Substitutions in a nanobody against haloalkane dehalogenase

The target was a haloalkane dehalogenase from Vibrionaceae.

Target sequence: MREFHDIQSGATLRYHDLPGDETPIVFIHGLGCASSLDYPQVAAARGLERHRCILIDMLGSGFSDHPDTFSYTIDAHAALLARFIQDLALGGFFLFGHSMGGAVATNVATRLEGQGLRGLILSEANLDAGGGFFSQQIAAYSEADYLQVGHARLIQSSRAEGNGNWAAGLATSAPLAIHRVAQSLIAGQLPSWRERLYALSVSKTYLFGEHSLPDPDKAILDAAAIDIGIVPDAGHSMAWENPQGVADALLTAIQRADCKPQ

Starting nanobody: QVQLVESGGGLVQPGGSLRLSCAASGFTLSGHMTTWVRQAPGKGPEWIAVIVNDGYIIRTDSTKGRFTISRDNAKNTLYLQMTSLKPEDTALYYCAKSSSNSEGRYYRGPGTQVTVSS

All structures and binding outcomes here were predicted computationally, and none was measured in an experiment.

Round 1. D54R+S98G was made in the starting nanobody, the first template (numbering is sequential along each chain). In CDR2, Asp54 had formed a salt bridge with target Arg153, and in CDR3, Ser98 had rested against target Phe133 and Phe134. According to the prediction, the pair made the binder far worse at holding the target, and it was dropped. The variant could not be placed reliably. Arg54 may have been repelled by Arg153, and Gly98 may have loosened CDR3, but the effects were not separated.

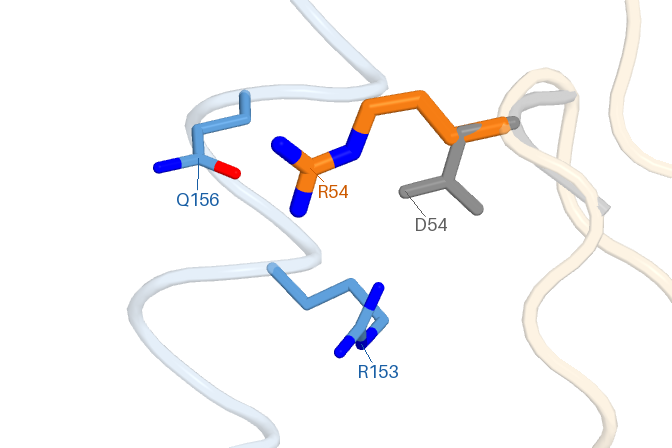
D54R overlaid on the template's pose near target Arg153 and Gln156, with the old side chain gray, the new one orange and target residues blue. Only one of the repeated predictions is pictured each time, with dashes for its possible hydrogen bonds; a bond that most other predictions lack is treated as absent in the text.

Round 2. R105H replaced a CDR3 arginine that had formed salt bridges with target Glu124 and Asp215 and touched Ser212. As a result, predicted affinity increased greatly, and the variant became the template. His105 lay against Ser212 and Asp215 and hydrogen-bonded to the latter. Binder Asn101 also gained contact with target Trp166 and a hydrogen bond to Ser237. The compact ring probably let the loop settle more favorably, outweighing the lost salt bridges.

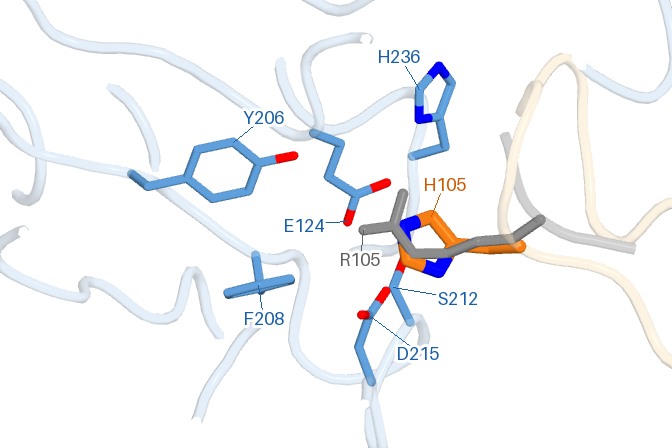
R105H among target Glu124, Ser212, Asp215 and His236.

Round 3. H32R+N53L+R59M altered CDR1 and CDR2. His32 had packed against target Glu161 and Asn53 against Ser157, while Arg59 had only grazed Ala140. In the model, the combination seemed to diminish affinity sharply, and it was discarded. Leu53 reached Ser157 and Ala160, but Arg32 scarcely met Glu161 and Met59 found no lasting partner. Poorer packing at 32 or lost polarity at 53 could have contributed. Offering an arginine to a nearby glutamate did not produce a salt bridge.

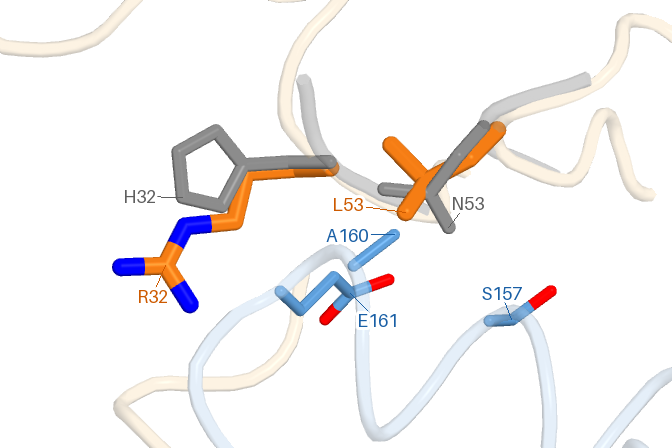
N53L and H32R beside target Ser157, Ala160 and Glu161.

Round 4. H32Y+Y56F+I58L changed His32, which had touched target Glu161, and two CDR2 residues: Tyr56, against target Tyr141 and Arg153, and Ile58, against Ala140 and Tyr141. With these substitutions, predicted binding improved, and all three entered the template. Each new residue kept its predecessor's partners, so the contacts did not explain the gain. A subtly better fit was plausible, but no single substitution could be credited.

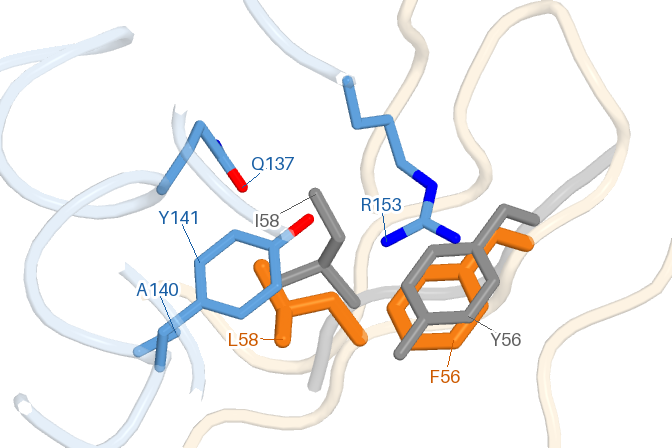
I58L and Y56F with target Gln137, Ala140, Tyr141 and Arg153.

Round 5. E103D+G104I changed neighbors in CDR3. Glu103 had touched target Asn126 and hydrogen-bonded to Ser135 and the backbone from Gly132 to Ser135, whereas Gly104 had lacked a stable contact. According to the prediction, the pair made the binder better at holding the target, and both were carried forward. Asp103 kept those bonds and added one to Asn126, while Ile104 packed against target Glu124 and Asn126. Elsewhere, binder Met33 gained contact with target Leu154, and binder Asn53 and Ser102 gained hydrogen bonds to target Ser157 and His236, respectively. The shorter acid, the added hydrophobic surface or both may have seated the binder more snugly.

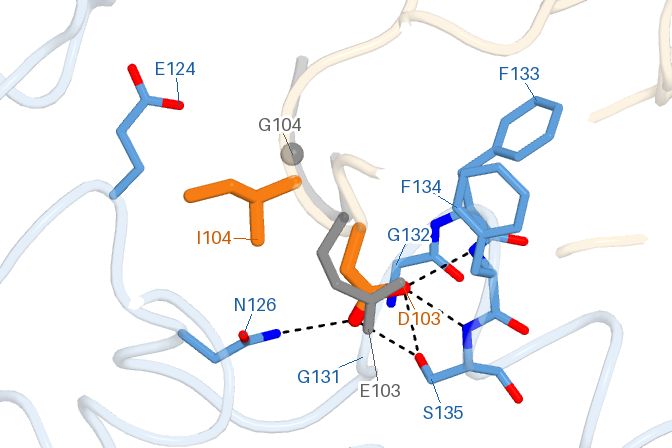
E103D and G104I with target Glu124, Asn126 and Gly131 through Ser135.

Round 6. D103N put a neutral amide in place of the carboxylate bonded to target Asn126, Ser135 and the adjoining backbone. As a result, computed affinity decreased steeply, and Asp103 stayed. Asn103 retained part of the network but lost the side-chain bonds to Asn126 and to the backbone of Gly132 and Phe133. Although binder Ile104 and His105 gained some packing, the bonds from binder Asn53 to target Ser157 and from binder Ser100 to target Asn163 disappeared. Target Phe133 to Ser135 begin a helix, where exposed backbone NH groups favor a negative charge, which probably explained why so similar a shape was insufficient.

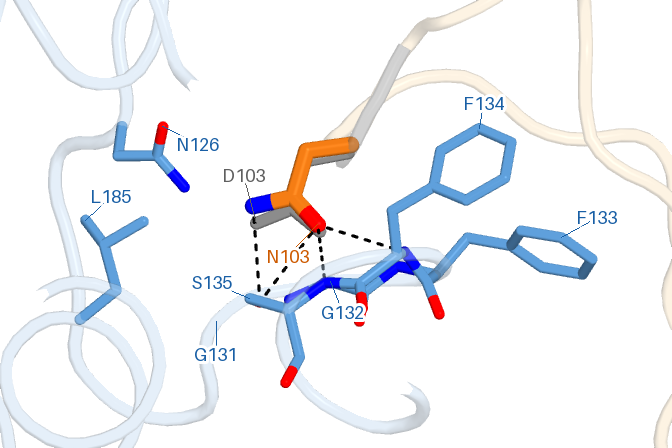
D103N near target Asn126 and Gly131 through Ser135.

Round 7. N53Y+F56E+A96M replaced Asn53, hydrogen-bonded to target Ser157; Phe56, lying against Tyr141 and Arg153; and Ala96 of CDR3, touching Phe133. Together they seemed to diminish predicted affinity severely, and the template was unchanged. Glu56 formed a salt bridge with Arg153 but left Tyr141. Tyr53 touched target Gln156, Ser157 and Ala160 without the hydrogen bond, and Met96 stayed on Phe133. The new charge pair may have been poor compensation for aromatic packing, although crowding at 53 or 96 was also possible.

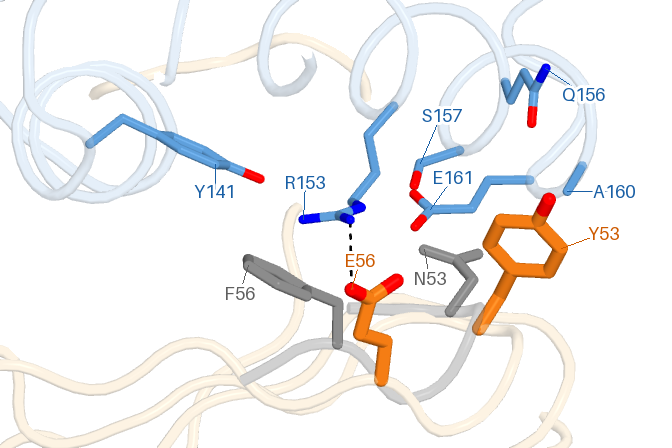
N53Y and F56E with target Tyr141, Arg153, Gln156, Ser157 and Ala160.

Round 8. L58V shortened the CDR2 side chain that had covered target Ala140 and Tyr141. With this substitution, modelled binding held steady, and the template kept Leu58. Valine reached the same residues, suggesting that this patch accepted aliphatic side chains of somewhat different sizes.

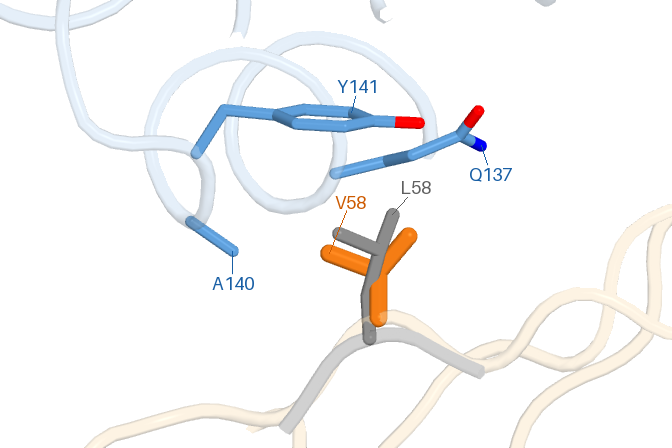
L58V beside target Gln137, Ala140 and Tyr141.

Round 9. Y32T+D103L removed the ring resting on target Glu161 and the carboxylate bonded to Asn126 and Gly132 through Ser135. According to the prediction, the binder became far worse at holding the target, and neither substitution was kept. It adopted a different pose, with Leu103 against target Gly131, Gly132 and Gln136, and Thr32 just brushing His211 and Leu213. A leucine side chain cannot accept hydrogen bonds, so a lost anchor was a likely cause, consistent with round 6, though Thr32 may have contributed.

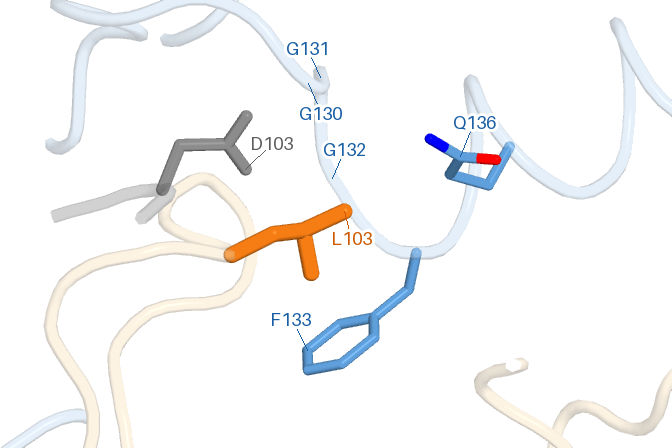
D103L near target Gly131, Gly132 and Gln136, with the old binder overlaid on the new pose.

Round 10. S100T added a methyl group to a CDR3 serine that had hydrogen-bonded to target Ser237 and, through its backbone, to Asn163. Predicted affinity held after the substitution, and Ser100 remained. Thr100 made only glancing contacts with target Phe134, Asn163, His236, Ser237 and Glu241. The serine's hydrogen bonds therefore appeared to contribute little net stability.

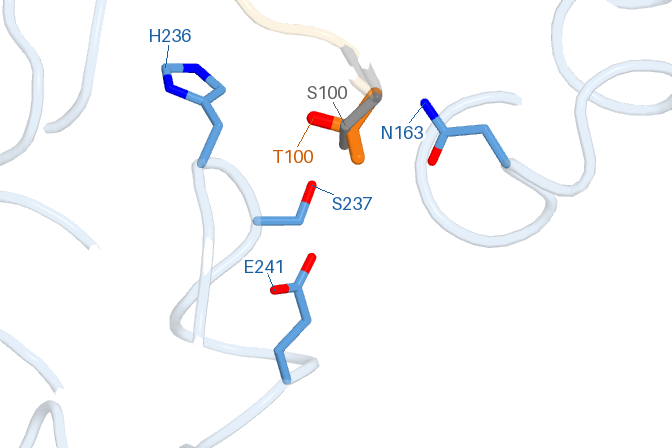
S100T among target Asn163, His236, Ser237 and Glu241.

Round 11. F56Y+S100G restored the hydroxyl on the ring facing target Tyr141 and Arg153 and removed the serine side chain bonded to target Ser237. The pair seemed to leave computed affinity intact, and the template stood. Tyr56 packed as phenylalanine had, while Gly100 kept the backbone bond to target Asn163 and lost the bond to Ser237. Unless opposing effects cancelled, neither hydroxyl mattered much.

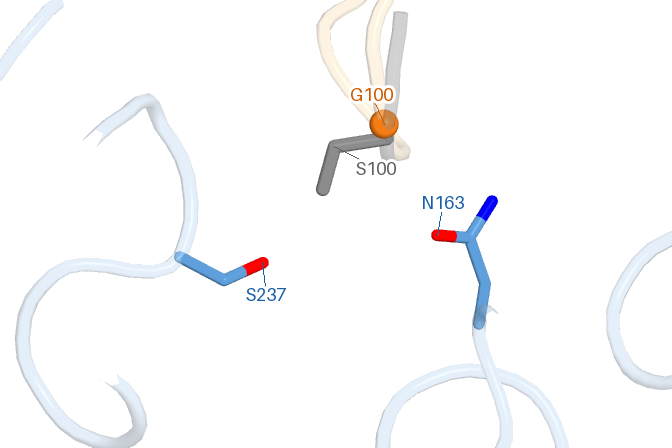
S100G beside target Asn163 and Ser237.

Round 12. M33W+N53Y+K97L involved all three CDRs. Met33 had nestled among target Phe133, Phe134, Leu154 and Ser157, with a backbone bond to Glu161. Asn53 had bonded to Ser157, and Lys97 had only skimmed Phe133. With these substitutions, predicted binding weakened drastically, and they were set aside. No dependable pose emerged from which to read contacts. Tryptophan may have been too bulky for the methionine's niche, but N53Y had also featured in the decline of round 7, and Leu97 could have disturbed CDR3.

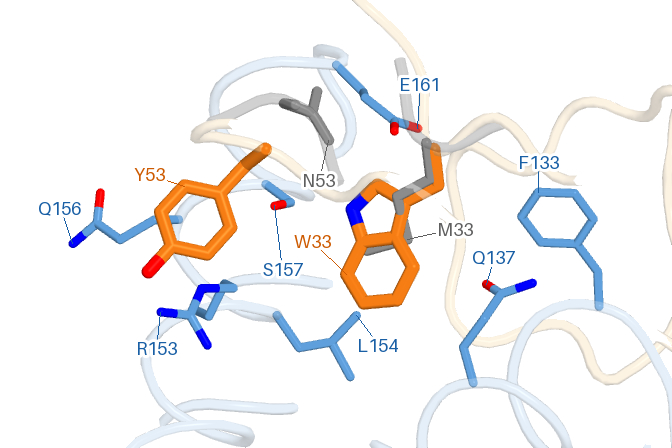
M33W and N53Y overlaid on the template's pose near target Phe133, Leu154, Ser157 and Glu161.

Round 13. D54W exchanged the CDR2 aspartate paired with target Arg153 for a large aromatic residue. According to the prediction, this made the binder far worse at holding the target, and Asp54 was retained. The model found no convincing placement for the variant. Unlike round 1, this round isolated position 54. Both arginine and tryptophan removed the negative charge and added bulk, so the site probably needed the salt bridge, a small side chain or both.

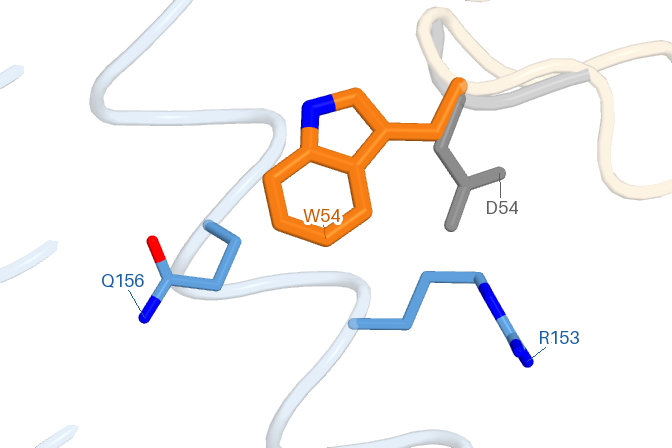
D54W overlaid on the template's pose near target Arg153 and Gln156.

Round 14. V50I+L58D changed two CDR2 residues, of which Val50 had touched target Gln137 and Leu58 had covered Ala140 and Tyr141. As a result, expected affinity decreased greatly, and the pair was dropped. Ile50 still met Gln137 and binder Met33 gained packing against target Glu161, but Asp58 made no persistent contact. Since isoleucine, leucine and valine had all packed at 58, a charge facing this nonpolar patch was the likelier cause, although it was not tested alone.

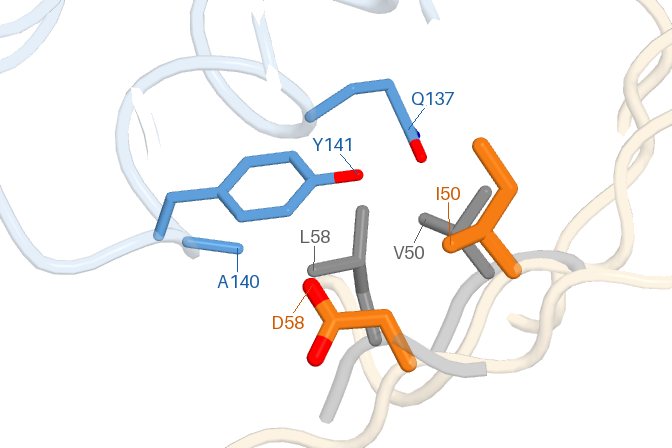
L58D and V50I with target Gln137, Ala140 and Tyr141.

Round 15. R59W+D103H+I104R replaced Arg59, in marginal contact with target Ala140; Asp103, bonded to Asn126 and the start of the helix; and Ile104, resting on Glu124 and Asn126. In the model, the set seemed to diminish affinity sharply, and it was not adopted. Trp59 had no stable partner. His103 touched target Ala125 and bonded to Asn126 but lost the helix, while Arg104 formed salt bridges with target Asp215 and Asp217. Binder Asn101 and His105 gained contacts, whereas Trp47, Asn53 and Ser100 lost some. The new salt bridges apparently could not replace the aspartate's network.

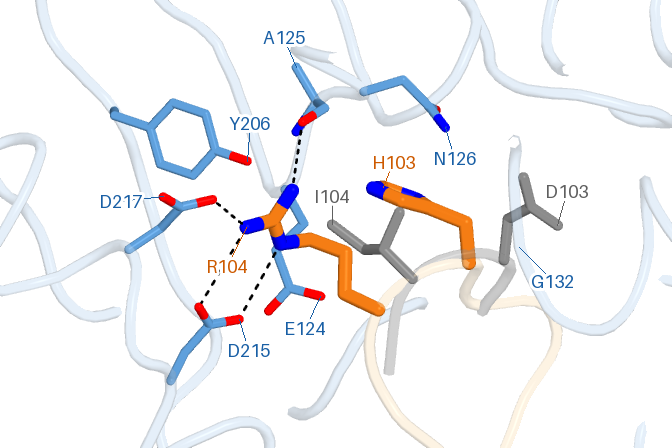
D103H and I104R among target Glu124, Ala125, Asn126, Asp215 and Asp217.

Round 16. G31N added a side chain at a CDR1 position that had lightly brushed target Ala160 and Glu161. With this substitution, predicted binding held steady, and Gly31 stayed. Asn31 hardly reached Glu161, so the position probably lay too near the rim of the interface for the change to matter.

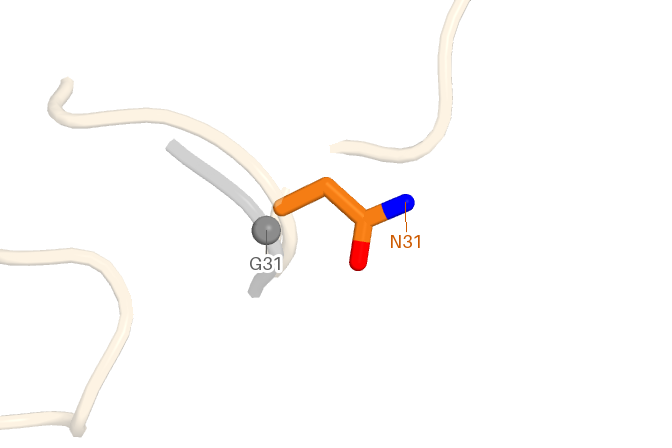
G31N, with no target residue close enough to be drawn.

The best design was the template established in round 5. It carried H32Y+Y56F+I58L+E103D+G104I+R105H and was predicted to bind far better than the starting nanobody, with a confidently modelled interface.

Final sequence: QVQLVESGGGLVQPGGSLRLSCAASGFTLSGYMTTWVRQAPGKGPEWIAVIVNDGFILRTDSTKGRFTISRDNAKNTLYLQMTSLKPEDTALYYCAKSSSNSDIHYYRGPGTQVTVSS

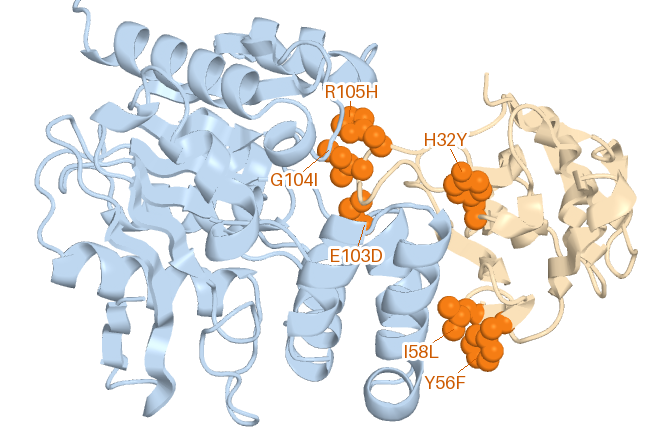
The final complex, with the target pale blue, the binder pale orange and side chains that differ from the start as orange spheres.

Against this target, the predictions favored a carboxylate at binder position 103, aspartate in the best design, facing the target backbone from Gly132 to Ser135. They also favored aspartate at 54 opposite target Arg153, and histidine over arginine at 105 near target Glu124 and Asp215. Single substitutions supported each of these preferences.

The packing preferences were less certain because they rested mostly on combined substitutions. They included an aromatic ring at 56 and an aliphatic residue at 58 around target Tyr141, along with tyrosine at 32 and isoleucine at 104. In the best design, binder Met33, Thr35, Trp47, Ala96, Ser98 and Tyr106 surrounded target Phe133, and binder Asn53 bonded to target Ser157. Positions 31 and 100 tolerated the small changes tried.

The predictions disfavored neutralizing either acidic anchor, as well as combinations that put charge at 56 or 58 or larger, less polar residues at 33 or 53. New salt bridges did not rescue variants that gave up established packing or hydrogen bonds to the target's backbone.